Student: The target is the Nu1 subunit of terminase, a phage DNA packaging protein from Roseobacteraceae: MSSSGNPTYPVSVIAKLLKLTERRVQQLSKEGVIPKAEHGRYELAAAVQGYVGYLQERIAPRGAEGDPEKADYHTEKARLTKSQADMAEMEAAKMRGALVDAEQMKEALDLVVAEVRANLLNNAPTRIAARAKSEKKEASIKLIAKEEIGAALRKLSTTDPTSLVGAD

The starting design is an 87-residue minibinder: SDPLRRALLAFISEPDNQARLLGKLKENVREALGIPPGTEIDVGLRIAPDEDSDDPDDYVYEMRVPKSLSGKTAIRAFIRAVRQALA

Backbone model:
Amino acid sequence: MSSSGNPTYPVSVIAKLLKLTERRVQQLSKEGVIPKAEHGRYELAAAVQGYVGYLQERIAPRGAEGDPEKADYHTEKARLTKSQADMAEMEAAKMRGALVDAEQMKEALDLVVAEVRANLLNNAPTRIAARAKSEKKEASIKLIAKEEIGAALRKLSTTDPTSLVGAD
Amino acid sequence: SDPLRRALLAFISEPDNQARLLGKLKENVREALGIPPGTEIDVGLRIAPDEDSDDPDDYVYEMRVPKSLSGKTAIRAFIRAVRQALA
């Protein structure tokens, strides 16, 4: 199970499971301790094994020095590390249903950008033209433009997001 | 290449703005789940430039919400939070 698929997780999930900050996970990844699967994505088993191995290197020389059973110790730690990775993979699988698809987030942001563009390039100019055509003073026209551009920027907070994503 | 998209992402990725965005997202998730305001919930958000990419326009998009919330509802809450942050 833990060795079959190639589920990858964002740094926030890895950090939470390892009880590290996201910054610390990224630092360890840059140092080669926690391998990356892709841009900003990590394979959980490899991340756990890398981090535990890093900790073992810092501890093992002190605890295993001069012990003729040192080889057996490292073999047992390797088996324990794999078991810990399997447990962490099970926890990550439970969390997988809580993760939101990054591509859907990107698409949602692109929809917001398109909405802002439409408000600024189409809606605001249309309302500016309609209000300004009966005005004679430049100052009045400038005020109208400022009001409508400001309103277009603020309109985003009142738009029902259901129309962008659909209802549940 | 899109200046408006670049500006939006830069705005969102600023630490203070992202913390405020996360706060708005949490409120919207609480509303969707019927949870009282201020109650601690497990919601995470990270939108940041991809440090593994040479392209400054590449971003990482991460969001975690309670499992009981559907993906559609989570995205709707996120969009609403972004709009609130821009207002």
């Amino acid at each position: 199970m833990s060795s079959s698929g190639n589920p990858t997780y964002p740094v926030s999930v890895i950090a939470k499971l390892l009880k590290l900050t996201e910054r610390r996970v990224q630092q360890l990844s840059k140092e080669g301790v926690i391998p990356k699967a892709e841009h900003g994505r990590y394979e959980l088993a490899a991340a756990v094994q890398g981090y535990v191995g890093y900790l073992q290197e810092r501890i093992a020389p002190r605890g295993a020095e001069g012990d003729p059973e040192k080889a057996d110790y490292h073999t047992e730690k390797a088996r324990l590390t794999k078991s810990q990775a399997d447990m962490a993979e099970m926890e990550a699988a439970k969390m997988r249903g809580a993760l939101v698809d990054a591509e859907q987030m990107k698409e949602a942001l692109d929809l917001v950008v398109a909405e802002v563009r439409a408000n600024l390039l189409n809606n605001a100019p249309t309302r500016i033209a309609a209000r300004a055509k009966s005005e004679k003073k430049e100052a009045s026209i400038k005020l109208i433009a400022k009001e409508e551009i400001g309103a277009a920027l603020r309109k985003l907070s009142t738009t029902d997001p259901t129309s962008l994503v659909g209802a549940d | 290449s899109d200046p408006l998209r670049r500006a939006l992402l830069a705005f969102i990725s600023e630490p203070d703005n992202q913390a405020r965005l996360l706060g708005k997202l949490k409120e919207n998730v609480r509303e969707a789940l019927g949870i009282p305001p201020g109650t601690e919930i497990d919601v995470g958000l990270r939108i940041a430039p991809d440090e593994d990419s040479d392209d400054p326009d590449d971003y990482v998009y991460e969001m975690r919400v309670p499992k009981s919330l559907s993906g559609k509802t989570a995205i709707r809450a996120f969009i609403r939070a972004v709009r609130q942050a821009l207002a």

How does it sit?

Tutor: All structures and outcomes here are computed predictions, not laboratory measurements. In the binder's second strand, M63 and V65 form backbone hydrogen bonds with target V100 and A98. Its first helix covers target V113, with salt bridges nearby. Its third helix lies across target M105, A108 and L109 and reaches the loop around P161.

Student: What do the binder mutations R83F and L86Y do to affinity?

Tutor: They raise predicted affinity and become the baseline. In the third helix, R83 forms a salt bridge with target E115; F83 gives that up and rests against V112, E115 and L156. This largely nonpolar patch may suit a ring. Y86 finds no lasting contact, but the round cannot separate the two mutations.

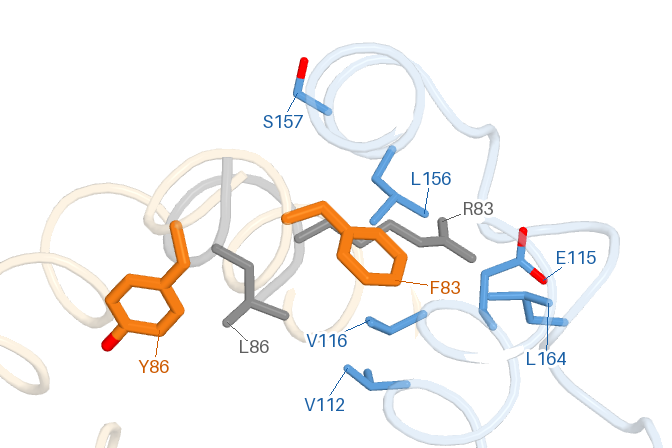
R83F and L86Y near target V112, E115 and L156, with the old binder overlaid on the new pose, old side chains gray, new ones orange and target residues blue. These views use one predicted model apiece and draw its polar contacts as dashes; only those that persist from model to model count as bonds in the text.

Student: Following I12L and R64E, how does the binder compare with the baseline?

Tutor: It is predicted to bind comparably, so neither is kept. Position 12, in the first helix, only grazes target L109 either way. On the second strand, position 64 trades target G97 and A98 for L99, and its positive charge seems dispensable.

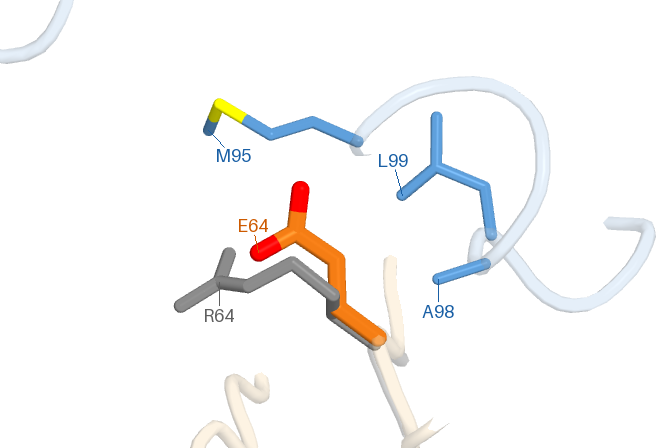
R64E in overlay, with target M95, A98 and L99.

Student: Would you expect P66F with I75Q to improve, impair or maintain binding?

Tutor: Predicted binding is maintained, and the baseline stays. Strand position 66 touches target M95 with either residue. In the third helix, Q75 loses target M105 but hydrogen-bonds to E107 and the Q104 backbone, perhaps offsetting the lost nonpolar contact.

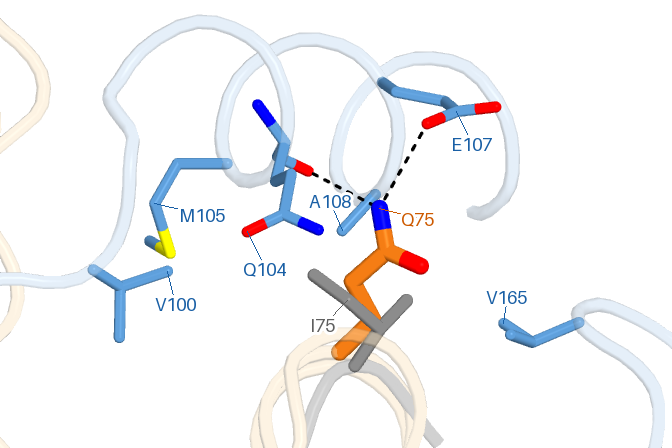
I75Q among target Q104, M105, E107 and A108.

Student: Can you tell me whether L4I improves or worsens binding?

Tutor: Neither; it is predicted to be neutral, so L4 stays. Both isomers at this first-helix position lie against target V113 and R117. Isoleucine also reaches V116, without evident benefit.

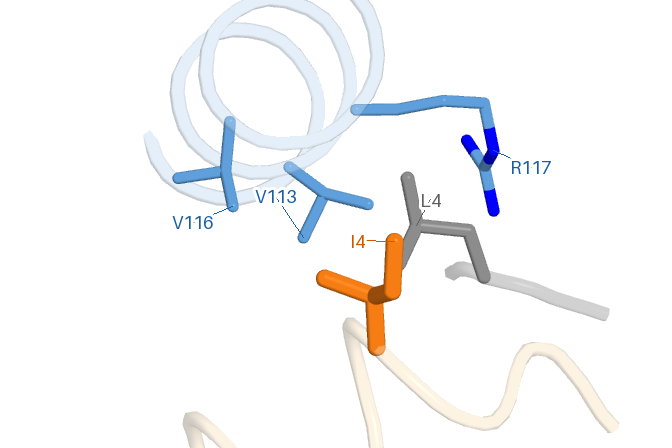
L4I beside target V113, V116 and R117.

Student: What does E40Q do to affinity?

Tutor: It leaves computed affinity alone and is dropped. This binder loop residue leans on target P10 as glutamate and only brushes P10 and S12 as glutamine. Its charge seems to matter little.

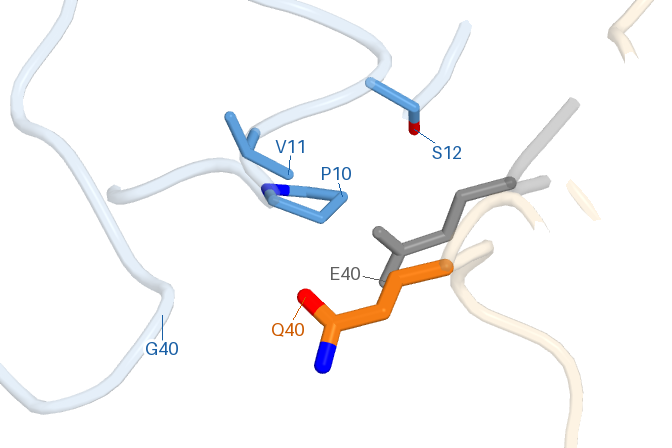
E40Q near target P10 and S12.

Student: After S68Q, how does the binder compare?

Tutor: Modelled binding is comparable, so S68 remains. Glutamine in this loop loses serine's side-chain hydrogen bond to target K94 but keeps the bond between their backbones, which needs no particular side-chain group.

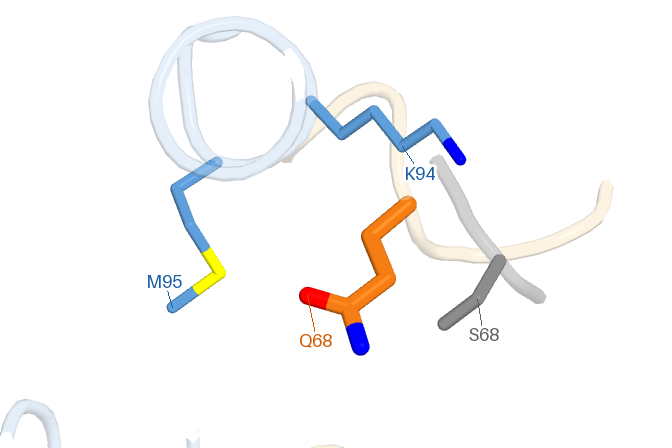
S68Q beside target K94 and M95.

Student: Does R80K improve, impair or maintain binding?

Tutor: It is expected to maintain it, and is not adopted. Both long, positive side chains reach from the third helix to target P161, so little changes.

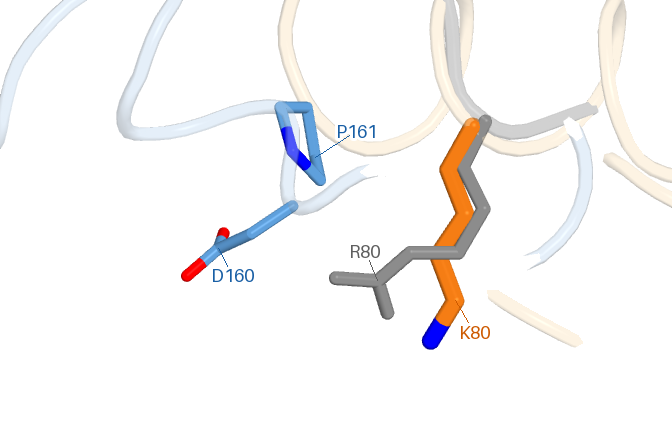
R80K near target D160 and P161.

Student: Do K72R and R76I improve or worsen binding?

Tutor: They improve predicted binding, and both join the baseline. These third-helix positions face the target's tail. K72 hardly reaches V165 there, whereas R72 hydrogen-bonds to the G166 backbone and meets D168. I76 keeps arginine's target partners, P161, T162 and V165, and a compact hydrophobic residue may suit that uncharged surface better. Either mutation could be responsible.

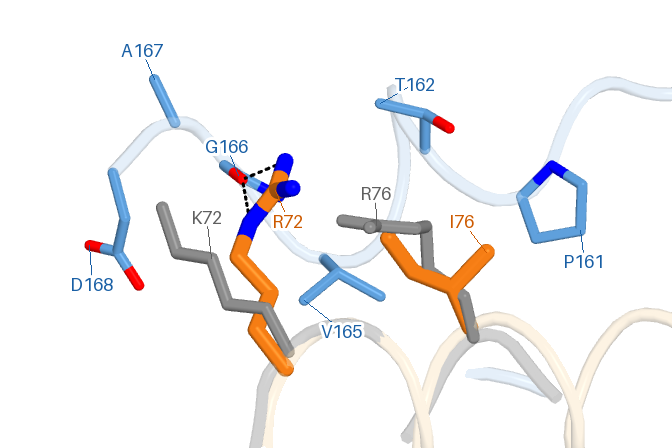
K72R and R76I with target P161, T162, V165, G166 and D168.

Student: What does F78L do to affinity?

Tutor: Predicted affinity is about the same, so F78 stays. The ring spans target M105, A108 and L109 from the third helix, while leucine reaches only M105. Binder I47 now touches that methionine too, which may compensate.

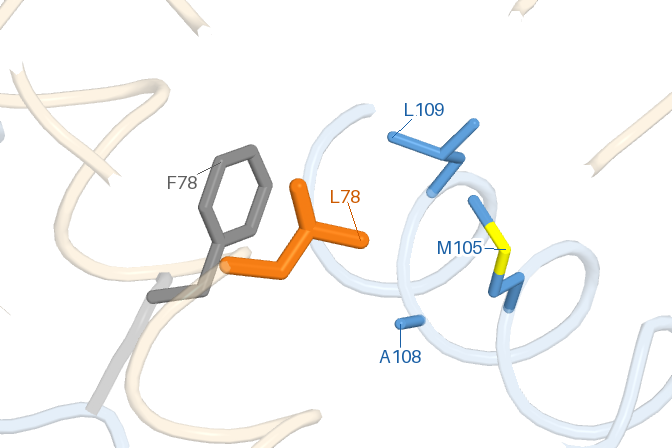
F78L with target M105, A108 and L109.

Student: Following A85L, how does the binder compare with the baseline?

Tutor: It is predicted to bind better, and L85 is carried forward. Neither residue at this third-helix position holds a contact with the target, but neighboring Y86 now settles against target L153 and L156. The effect may be indirect, with the larger side chain adjusting how the helix end sits.

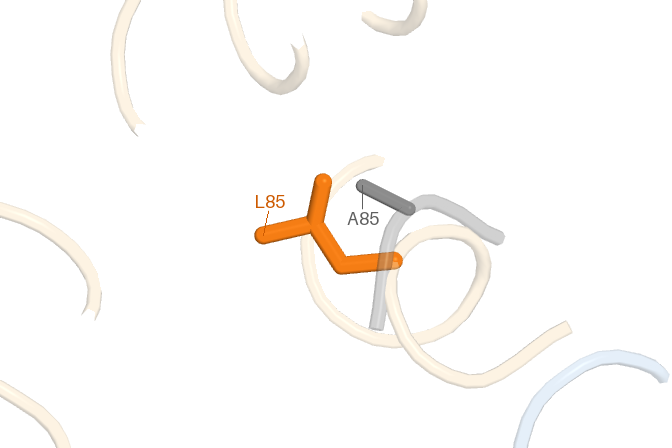
A85L in overlay, with no target residue close enough to draw.

Student: Would M63L with A87L improve, impair or maintain binding?

Tutor: The pair impairs predicted binding and is discarded. L63 preserves the strand's backbone bond to target V100 and its contacts with V100 and M105. At the binder's tip, position 87 skims target V116 and L153 instead of R154 and S157. Binder Y86 loses target L153, and binder L4 loses V116, so a bulkier tip may disturb its neighbors, though M63L could also contribute.

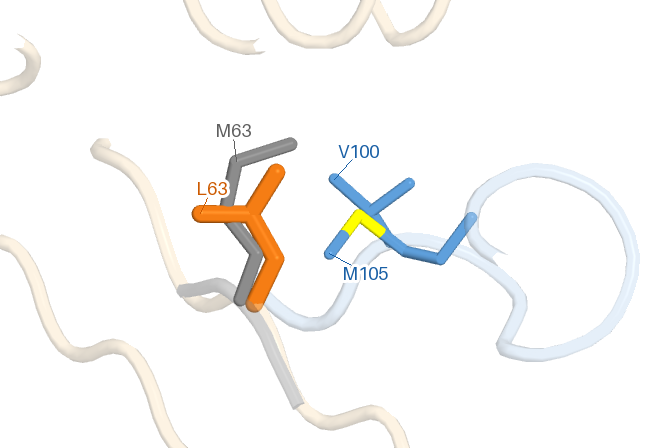
M63L beside target V100 and M105.

Student: Can you tell me whether I12L with R72K helps or hurts?

Tutor: Neither; the prediction looks neutral, and the baseline stands. L12 again scarcely meets target L109. K72 keeps the hydrogen bond to target G166 and exchanges D168 for V165. That hints that R76I matters more than K72R in their shared round, although I12L clouds the comparison.

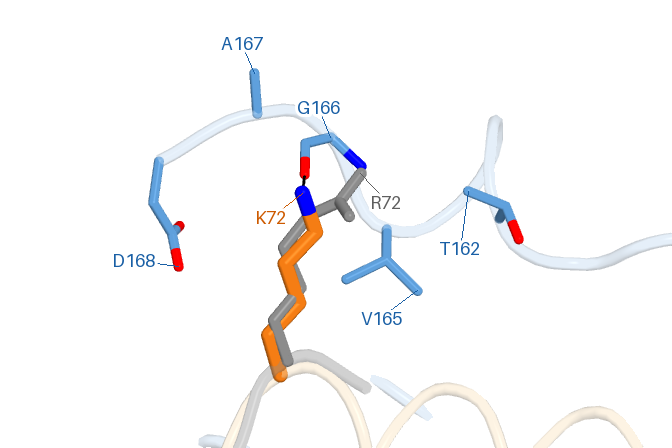
R72K near target V165, G166 and D168.

Student: What do I75E and F78L do to affinity?

Tutor: They leave modelled affinity much as it is, and neither is kept. E75 loses target V100 and M105 and approaches the like-charged E107, but hydrogen-bonds to Q104 and touches V165. L78 loses target A108. Position 75 seems to tolerate polar residues that find a hydrogen-bond partner.

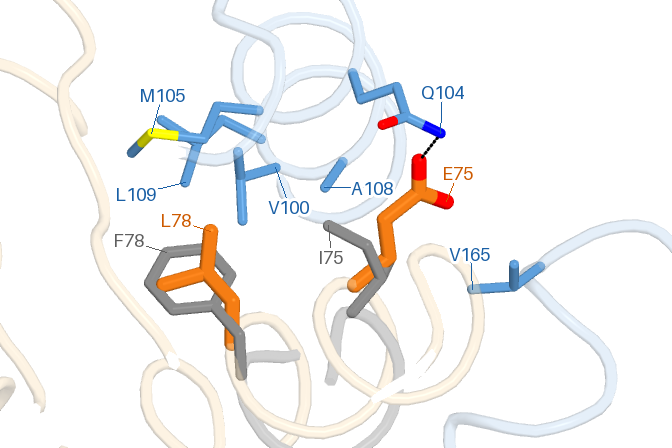
I75E and F78L with target Q104, M105, A108 and L109.

Student: With R64I, how does the binder compare?

Tutor: It is computed to bind comparably, so R64 remains. Arginine touches target G97 and L99; isoleucine adds A93, K94 and A98, and new salt bridges appear elsewhere. The contacts don't explain why no gain follows.

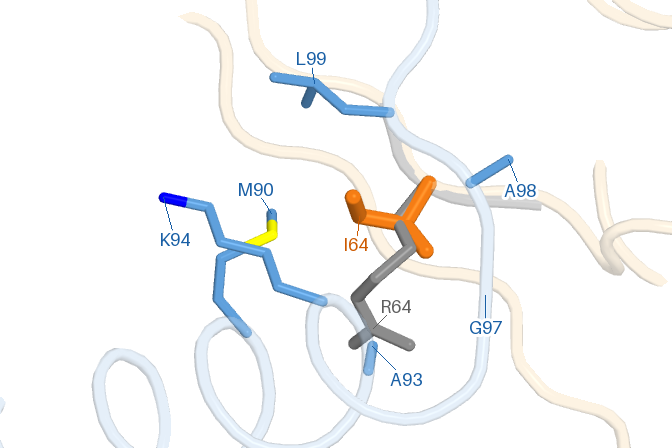
R64I in overlay, with target A93, K94, G97, A98 and L99.

Student: Do you expect I76T with A87F to improve, impair or maintain binding?

Tutor: Predicted binding is impaired, so both are dropped. The smaller, more polar T76 touches target P161 instead of T162 and V165. F87 reaches target L153, while binder Y86 loses both L153 and L156. The new ring may displace the tyrosine, but neither mutation is tested alone.

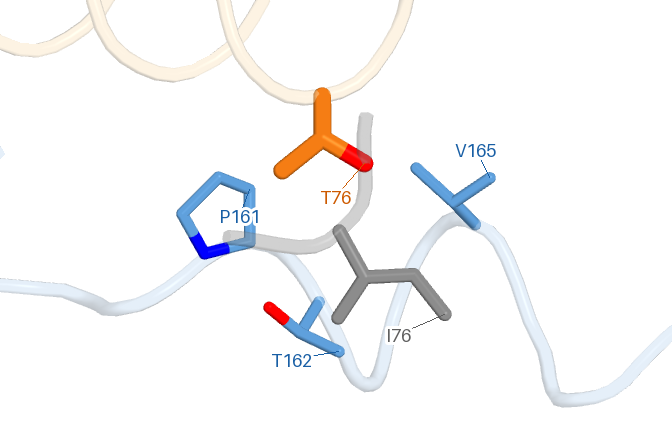
I76T near target P161, T162 and V165.

Student: Do L9A and F83Y improve or worsen binding?

Tutor: They worsen it in the prediction, and the baseline holds. In the first helix, A9 loses leucine's faint touch on target L109. Y83 keeps most of phenylalanine's partners but swaps target L164 for P161. Binder D2 and L4 also let go of target R117. A shifted first helix or a poorly accommodated hydroxyl could each explain it.

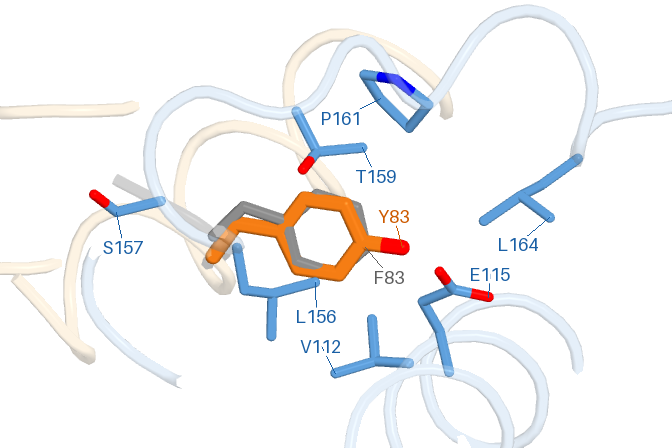
F83Y among target V112, E115, L156, P161 and L164.

Student: Which design is best overall?

Tutor: The one carrying K72R, R76I, R83F, A85L and L86Y. It is predicted to bind far better than the start, with a confidently modelled interface: SDPLRRALLAFISEPDNQARLLGKLKENVREALGIPPGTEIDVGLRIAPDEDSDDPDDYVYEMRVPKSLSGRTAIIAFIRAVFQLYA

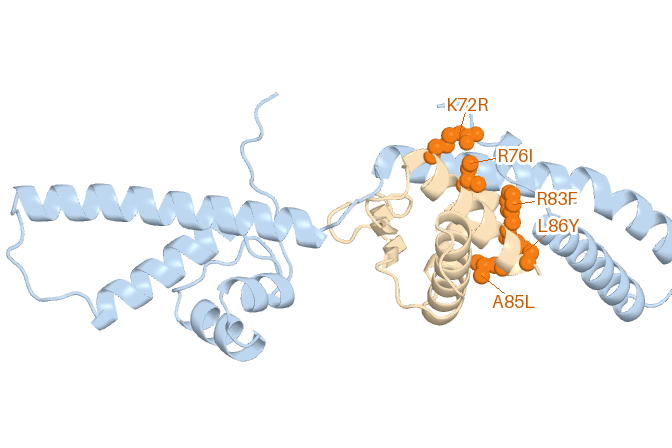
The final complex, with the target pale blue, the binder pale orange and side chains that differ from the start as orange spheres.

Student: What does this target want from a binder?

Tutor: The predictions favor a largely hydrophobic face on the third helix. Binder I75, F78, I79 and V82 cover the target helix from Q104 to V112. I76 meets target T162 and V165, F83 lies between V112 and L156, and Y86 reaches L153 and L156, apparently helped by leucine at 85.

Around that face, the best model keeps the backbone pairing of M63 and V65 with target V100 and A98, and nonpolar contacts from L4 to target V113 and Y61 to target M105. Charged residues line the edges: binder D2, R5 and R80 pair with target R117, D110 and D160, and either arginine or lysine at 72 reaches the G166 backbone.

Binder positions 64, 75 and 78 tolerate the substitutions tried, without gain. The predictions disfavor the pairs that put a bulky residue at 87, where Y86 loses contact, and L9A with F83Y, where the first helix loses its hold on target R117. Those cautions apply to the pairs, since none of their mutations is isolated.